A proline in a loop just beyond a helix marked the site that a nanobody (VHH) was modelled against on its target, the 14 kDa phosphohistidine phosphatase from Sar. Every complex here was predicted, and every effect on binding was computed rather than measured.

Target sequence: MASSGPTTNAQDQAEAAAMRKGEGRGGTIAGLPPCAIEDGLQKYVLIQVGEGHLVRGAVSAAYHRDAAQPCVEQLSALGVDYEVLGGGRIALDRASKSIKIYGFSYGFPWQGRPRHDITADVVQAHFPGWTVTTSDEGY

Starting nanobody: QVQLVESGGGLVQPGGRLRLSCAASGFTFSLWVMQWYRQSPGTERELVAAISNDGIITDYGDSVKGRFTISRDNAKTTVYLEMNSLKPEDTATYYCSANRHSTQYWGRGTQVTVSS

Predicted starting complex, target first:
Amino acid sequence: MASSGPTTNAQDQAEAAAMRKGEGRGGTIAGLPPCAIEDGLQKYVLIQVGEGHLVRGAVSAAYHRDAAQPCVEQLSALGVDYEVLGGGRIALDRASKSIKIYGFSYGFPWQGRPRHDITADVVQAHFPGWTVTTSDEGY
Amino acid sequence: QVQLVESGGGLVQPGGRLRLSCAASGFTFSLWVMQWYRQSPGTERELVAAISNDGIITDYGDSVKGRFTISRDNAKTTVYLEMNSLKPEDTATYYCSANRHSTQYWGRGTQVTVSS
Repeated sequence: MASSGPTTNAQDQAEAAAMRKGEGRGGTIAGLPPCAIEDGLQKYVLIQVGEGHLVRGAVSAAYHRDAAQPCVEQLSALGVDYEVLGGGRIALDRASKSIKIYGFSYGFPWQGRPRHDITADVVQAHFPGWTVTTSDEGY
Repeated sequence: QVQLVESGGGLVQPGGRLRLSCAASGFTFSLWVMQWYRQSPGTERELVAAISNDGIITDYGDSVKGRFTISRDNAKTTVYLEMNSLKPEDTATYYCSANRHSTQYWGRGTQVTVSS
């Protein structure tokens, strides 16, 4: 059991801001899956690349930047323009084949309303037989 | 208006085959996950098969895995269910469903009866 409240501090927010947006050199996202999430309760981020989106979650992430960092490094190495649009949590329950998407990230605050709807489309395409729900409430 | 119209149901003997079709209109078909569900009287509707919007990822209920195949043709806005090795327990009303971002549309269903 762990608190569902947001985790952040001044250093996390500074580091998240520094990685939030990347300017590339004309690269593409060849070989990057649209969705990479894990079983269980995890922090997640939504990353925009052109007109497309990537979803990344990690149960081990202490901060939302931890969930974003491997993908941000891959995008930078590929020379791809990207922006981390925001984050939250994903609760993936394999036994019931259900995924709940909710919450927010202090490190990657949403510009406007949370876009869990976009995350849900990406997740549902990867889990076409599962129940995928969203909530703007909670952590 | 959104329409999902199932066809291809009927009466078949155990071990038989059927192919269900679901013709879709009124929405951008290629953006939506498509699903087949079934329901017998006195039971809850259960997932039979699902296919991602681009057709690459599929999922199946445990009881039909290896016997049923879902496919889609985005140019014809149609999803299919090939049902092989049919058993009496497959008897149900089969429903086509379209799913995107928590919105789910349903067809009216087509009856499949597997009986000697």

Residues were numbered sequentially along each chain, not by an antibody scheme. The proline, target Pro128, lay against the nanobody's Val33, Ala50 and Ile57, and its backbone formed a hydrogen bond with nanobody Gln35. The nanobody's CDR3 loop met the target helix at Asp121, while its Asp59 formed a salt bridge with target Lys97. All mutations were made in the nanobody, each time on the best sequence so far, called the working design.

## Design 1: position 52

The CDR2 mutation p.Ser52Asp was predicted to be severely damaging. Serine had rested against target Ala125, whereas the aspartate variant could not be placed reliably on the target. Burying a charge beside a methyl group was probably costly. The starting sequence remained the working design.

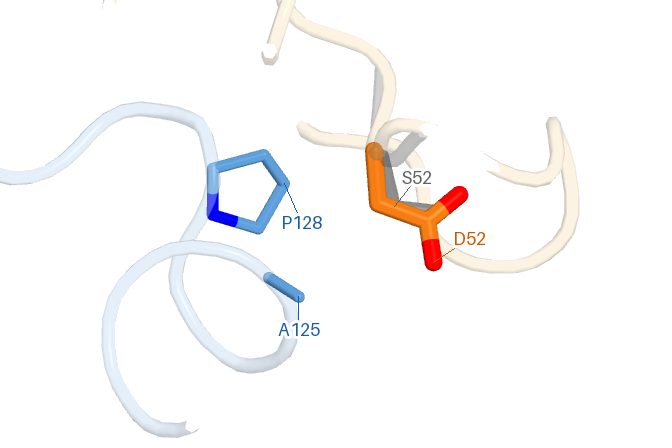
The p.Ser52Asp mutation near target Ala125 and Pro128, with the old side chain gray, the new one orange and target residues blue. These views use one predicted model apiece and draw its polar contacts as dashes; the text follows the consensus of the predictions, so the two can differ.

## Design 2: position 101

In CDR3, p.His101Ser was computed to be favorable. Histidine had leaned on target Asp117 and Asp121, making a backbone hydrogen bond to the latter. Serine gave up the packing, kept that bond and added another to Asp121. A small hydroxyl apparently suited this carboxylate better than a ring did, and Ser101 was carried forward.

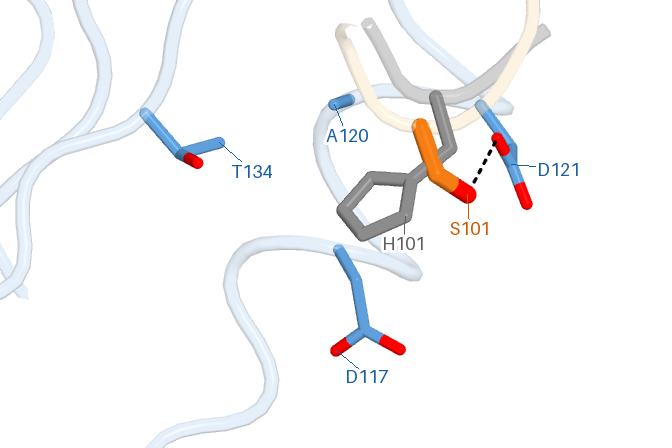
The p.His101Ser mutation with target Asp117, Ala120, Asp121 and Thr134.

## Design 3: positions 47, 51 and 102

Together, p.Leu47Ser, p.Ile51Arg and p.Ser102Ala greatly underperformed in silico and were dropped. In the working design, framework Leu47 covered target Gly129, CDR2 Ile51 grazed target Pro128, and CDR3 Ser102 hydrogen-bonded to the backbone of target Val132. The variant gave no dependable complex. Lost packing, an added charge or the missing hydroxyl could each have contributed.

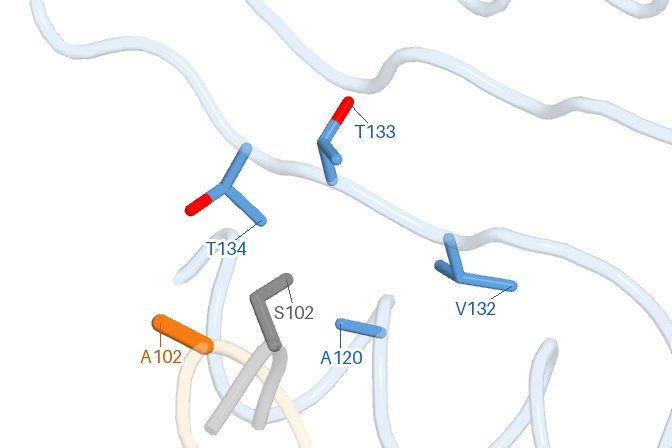
The p.Ser102Ala mutation laid onto the earlier design's pose, with target Ala120, Val132, Thr133 and Thr134.

## Design 4: positions 57, 100 and 102

The combination of p.Ile57Val, p.Arg100Lys and p.Ser102Thr outperformed the working design in silico. In CDR2, the shorter Val57 kept target Pro128 but let go of target His126. In CDR3, Lys100 preserved arginine's salt bridge to target Asp121 and also lay against that residue. Thr102 exchanged the bond to target Val132 for packing against target Thr133, while nanobody Ser101 gained a hydrogen bond to the backbone of target Asp117. All three mutations were kept, although none could be credited individually.

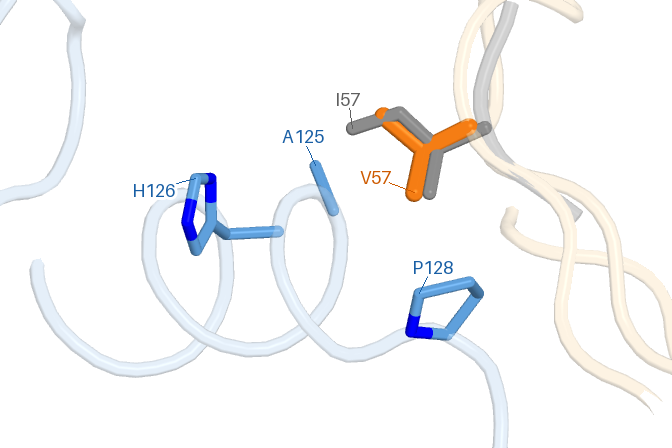
The p.Ile57Val mutation beside target Ala125, His126 and Pro128.

## Design 5: position 99

On its own, p.Asn99Ile was predicted to be highly advantageous. This CDR3 asparagine had only brushed target Gln124, but isoleucine settled against it. Glutamine has methylene groups beneath its polar tip, which may have offered a surface for a well-fitting hydrophobic partner. The gain came despite the loss of two polar links, from nanobody Asp59 to target Lys97 and from nanobody Ser101 to target Asp117. Ile99 joined the working design.

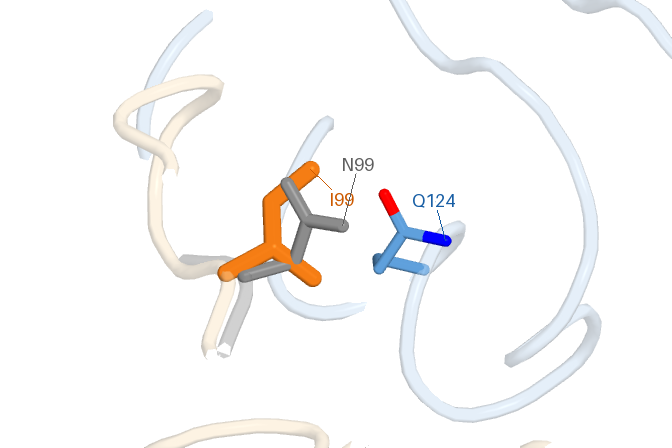
The p.Asn99Ile mutation next to target Gln124.

## Design 6: positions 47, 53 and 101

A design carrying p.Leu47Ile, p.Asn53Tyr and p.Ser101Val was computed to be strongly unfavorable and was set aside. Ile47 still covered target Gly129, and Tyr53 in CDR2 made fuller contact with target Ala125 than asparagine had. Val101 lay against target Asp117 and Asp121 without serine's hydrogen bonds. Elsewhere, nanobody Asp59 regained its salt bridge, and Thr102 lost target Thr133. Covering acidic groups with a nonpolar side chain was a plausible cost, but it was not tested alone.

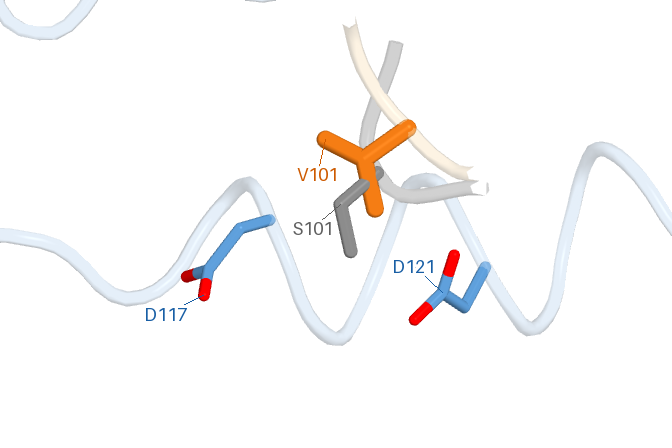
The p.Ser101Val mutation with target Asp117 and Asp121.

## Design 7: positions 50, 51 and 100

Introducing p.Ala50Met, p.Ile51Phe and p.Lys100Arg was predicted to be very damaging, and none was retained. Ala50 and, marginally, Ile51 had touched target Pro128, while Lys100 had paired with target Asp121. The variant's placement was too uncertain to read new contacts. Because arginine had formed that salt bridge earlier, the added bulk in CDR2 seemed the likelier cause.

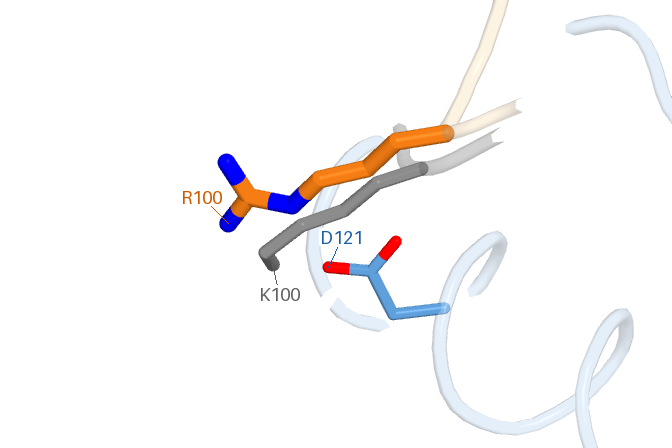
The p.Lys100Arg mutation overlaid on the earlier design's pose, near target Asp121.

## Design 8: position 50

With p.Ala50Leu alone, the nanobody underperformed in silico by a wide margin. Alanine's methyl group had fitted against target Pro128, and no trustworthy arrangement emerged with leucine. There was probably too little room for a larger side chain, which would also fit the result for the design containing Met50. Alanine stayed.

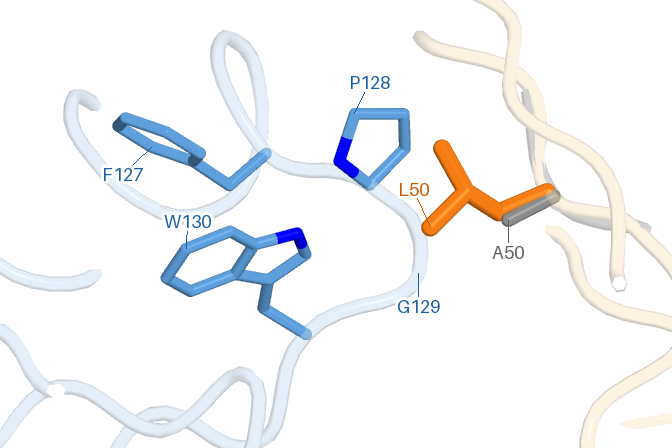
The p.Ala50Leu mutation laid onto the earlier design's pose, with target Phe127, Pro128, Gly129 and Trp130.

## Design 9: position 47

The framework mutation p.Leu47Met was predicted to be tolerated, with essentially no change. Methionine lay over target Gly129 as leucine had. Glycine leaves its backbone exposed, and either hydrophobic side chain seemed able to cover it. The working design kept Leu47.

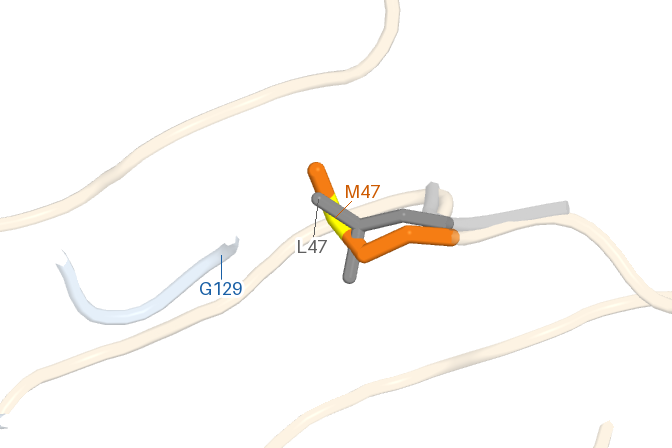
The p.Leu47Met mutation beside target Gly129.

## Design 10: positions 47, 51 and 102

Taken together, p.Leu47Val, p.Ile51Lys and p.Thr102Gly were computed to be unfavorable. Val47 scarcely reached target Gly129, Lys51 stayed at the fringe of target Pro128, and Gly102 lost target Thr133 without finding a stable partner. Nanobody Asp59 gained packing against target Pro128 and Gly129, plus a hydrogen bond to the latter's backbone. These additions apparently failed to offset the trimmed side chains or the new charge, and the design was discarded.

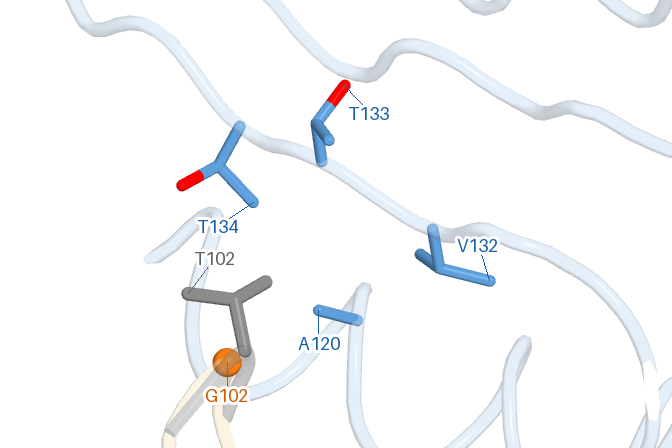
The p.Thr102Gly mutation with target Ala120, Val132, Thr133 and Thr134.

## Design 11: position 47

The p.Leu47Tyr design underperformed in silico and was not adopted. Tyrosine contacted target Gly129 just as leucine did, so the contacts left the decline unexplained.

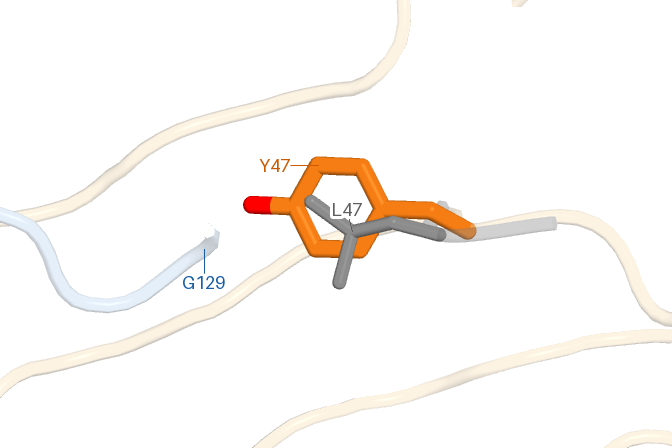
The p.Leu47Tyr mutation near target Gly129.

## Design 12: position 47

At the same site, p.Leu47Phe was computed to be roughly neutral. Phenylalanine also preserved the contact with target Gly129. Since it differs from tyrosine only by a hydroxyl, the comparison suggested that tyrosine's penalty came from that polar group rather than from the ring. Leucine again remained.

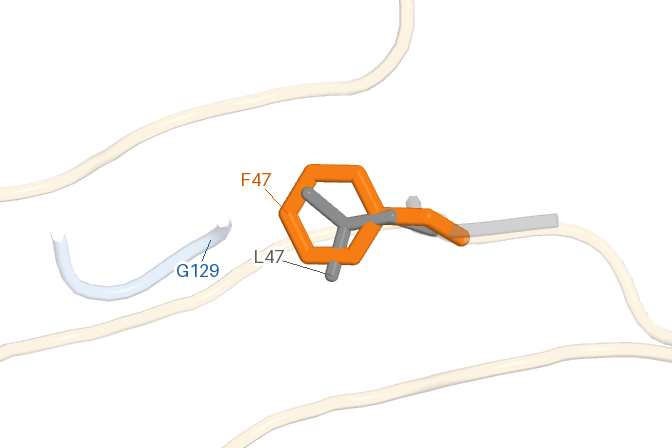
The p.Leu47Phe mutation next to target Gly129.

## Design 13: position 51

In CDR2, p.Ile51Thr was predicted to be tolerated but brought no clear gain. Threonine, like isoleucine, only skimmed target Pro128, and nanobody Asp59 picked up a contact with target Gly129. This side chain seemed to contribute little directly, although bulky or charged replacements were never tested alone. The working design was unchanged.

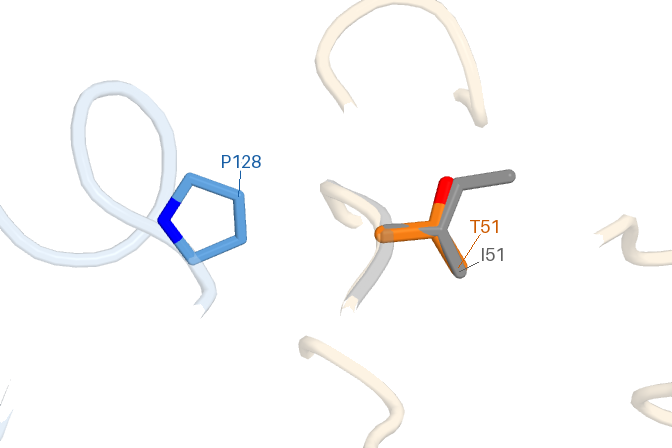
The p.Ile51Thr mutation beside target Pro128.

## Design 14: position 99

Exchanging isomers through p.Ile99Leu was computed to be unfavorable. Leucine still met target Gln124, but nanobody Thr102 lost its contact with target Thr133. Isoleucine branches closer to the backbone and may have held CDR3 in a more suitable shape, so hydrophobicity alone seemed insufficient. Ile99 was retained.

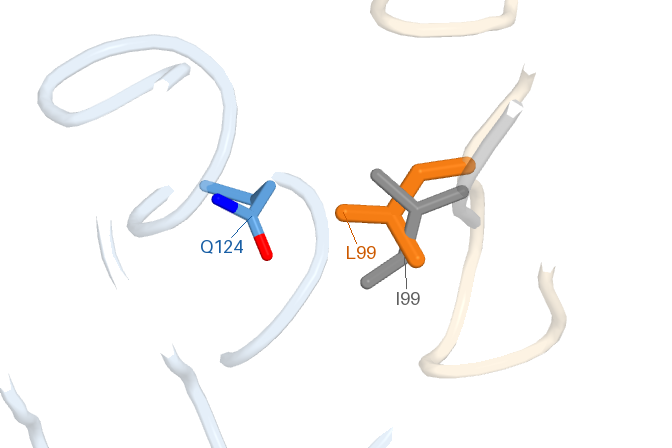
The p.Ile99Leu mutation with target Gln124.

## Design 15: position 100

The CDR3 mutation p.Lys100Phe was predicted to be severely damaging and was rejected. Lysine had formed a salt bridge with target Asp121, and the phenylalanine variant found no convincing position on the target. Both lysine and arginine had supported that pairing, which pointed to a need for positive charge here.

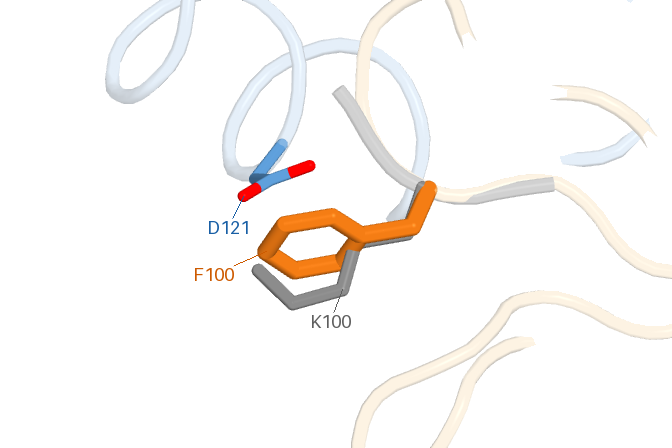
The p.Lys100Phe mutation overlaid on the earlier design's pose, near target Asp121.

## What the predictions favored

Design 5 was the best overall and far outperformed the starting nanobody in silico, with a confidently predicted interface. It carried p.Ile57Val, p.Asn99Ile, p.Arg100Lys, p.His101Ser and p.Ser102Thr.

Final nanobody: QVQLVESGGGLVQPGGRLRLSCAASGFTFSLWVMQWYRQSPGTERELVAAISNDGIVTDYGDSVKGRFTISRDNAKTTVYLEMNSLKPEDTATYYCSAIKSTTQYWGRGTQVTVSS

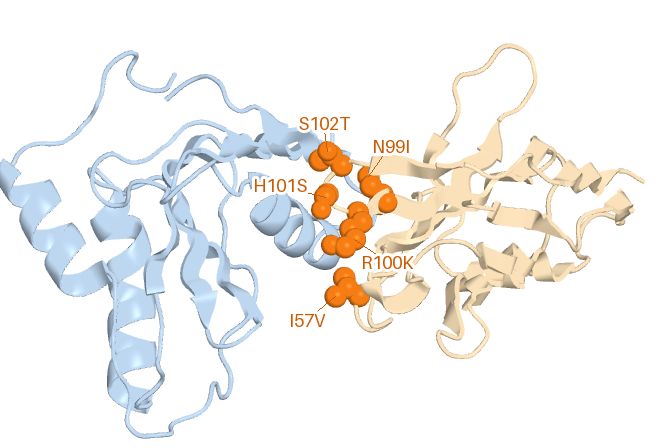
The whole final complex, with the target pale blue, the nanobody pale orange and side chains that differ from the start as orange spheres.

Around target Pro128, the predictions favored a close fit from nanobody Val33, Ala50 and Val57, with Gln35 bonding to the proline's backbone. Target Gly129 was best covered by a sizeable nonpolar side chain at nanobody position 47, whether leucine, methionine or phenylalanine.

Along the target helix, they favored the nanobody's small, neutral Ser52 against target Ala125 and its Ile99 against target Gln124. Target Asp121 was best served by a positive charge at nanobody position 100 and a small hydrogen-bond donor at 101. Nanobody Thr102 extended the interface to target Thr133, though its benefit, like that of Val57, was never isolated.

In the nanobody, the predictions argued against bulk at 50, an acidic residue at 52, tyrosine at 47, leucine at 99 and an uncharged ring at 100. More tentatively, because the evidence came from combined mutations, they also disfavored short side chains at 47, a nonpolar residue at 101 and trimming 102 to alanine or glycine.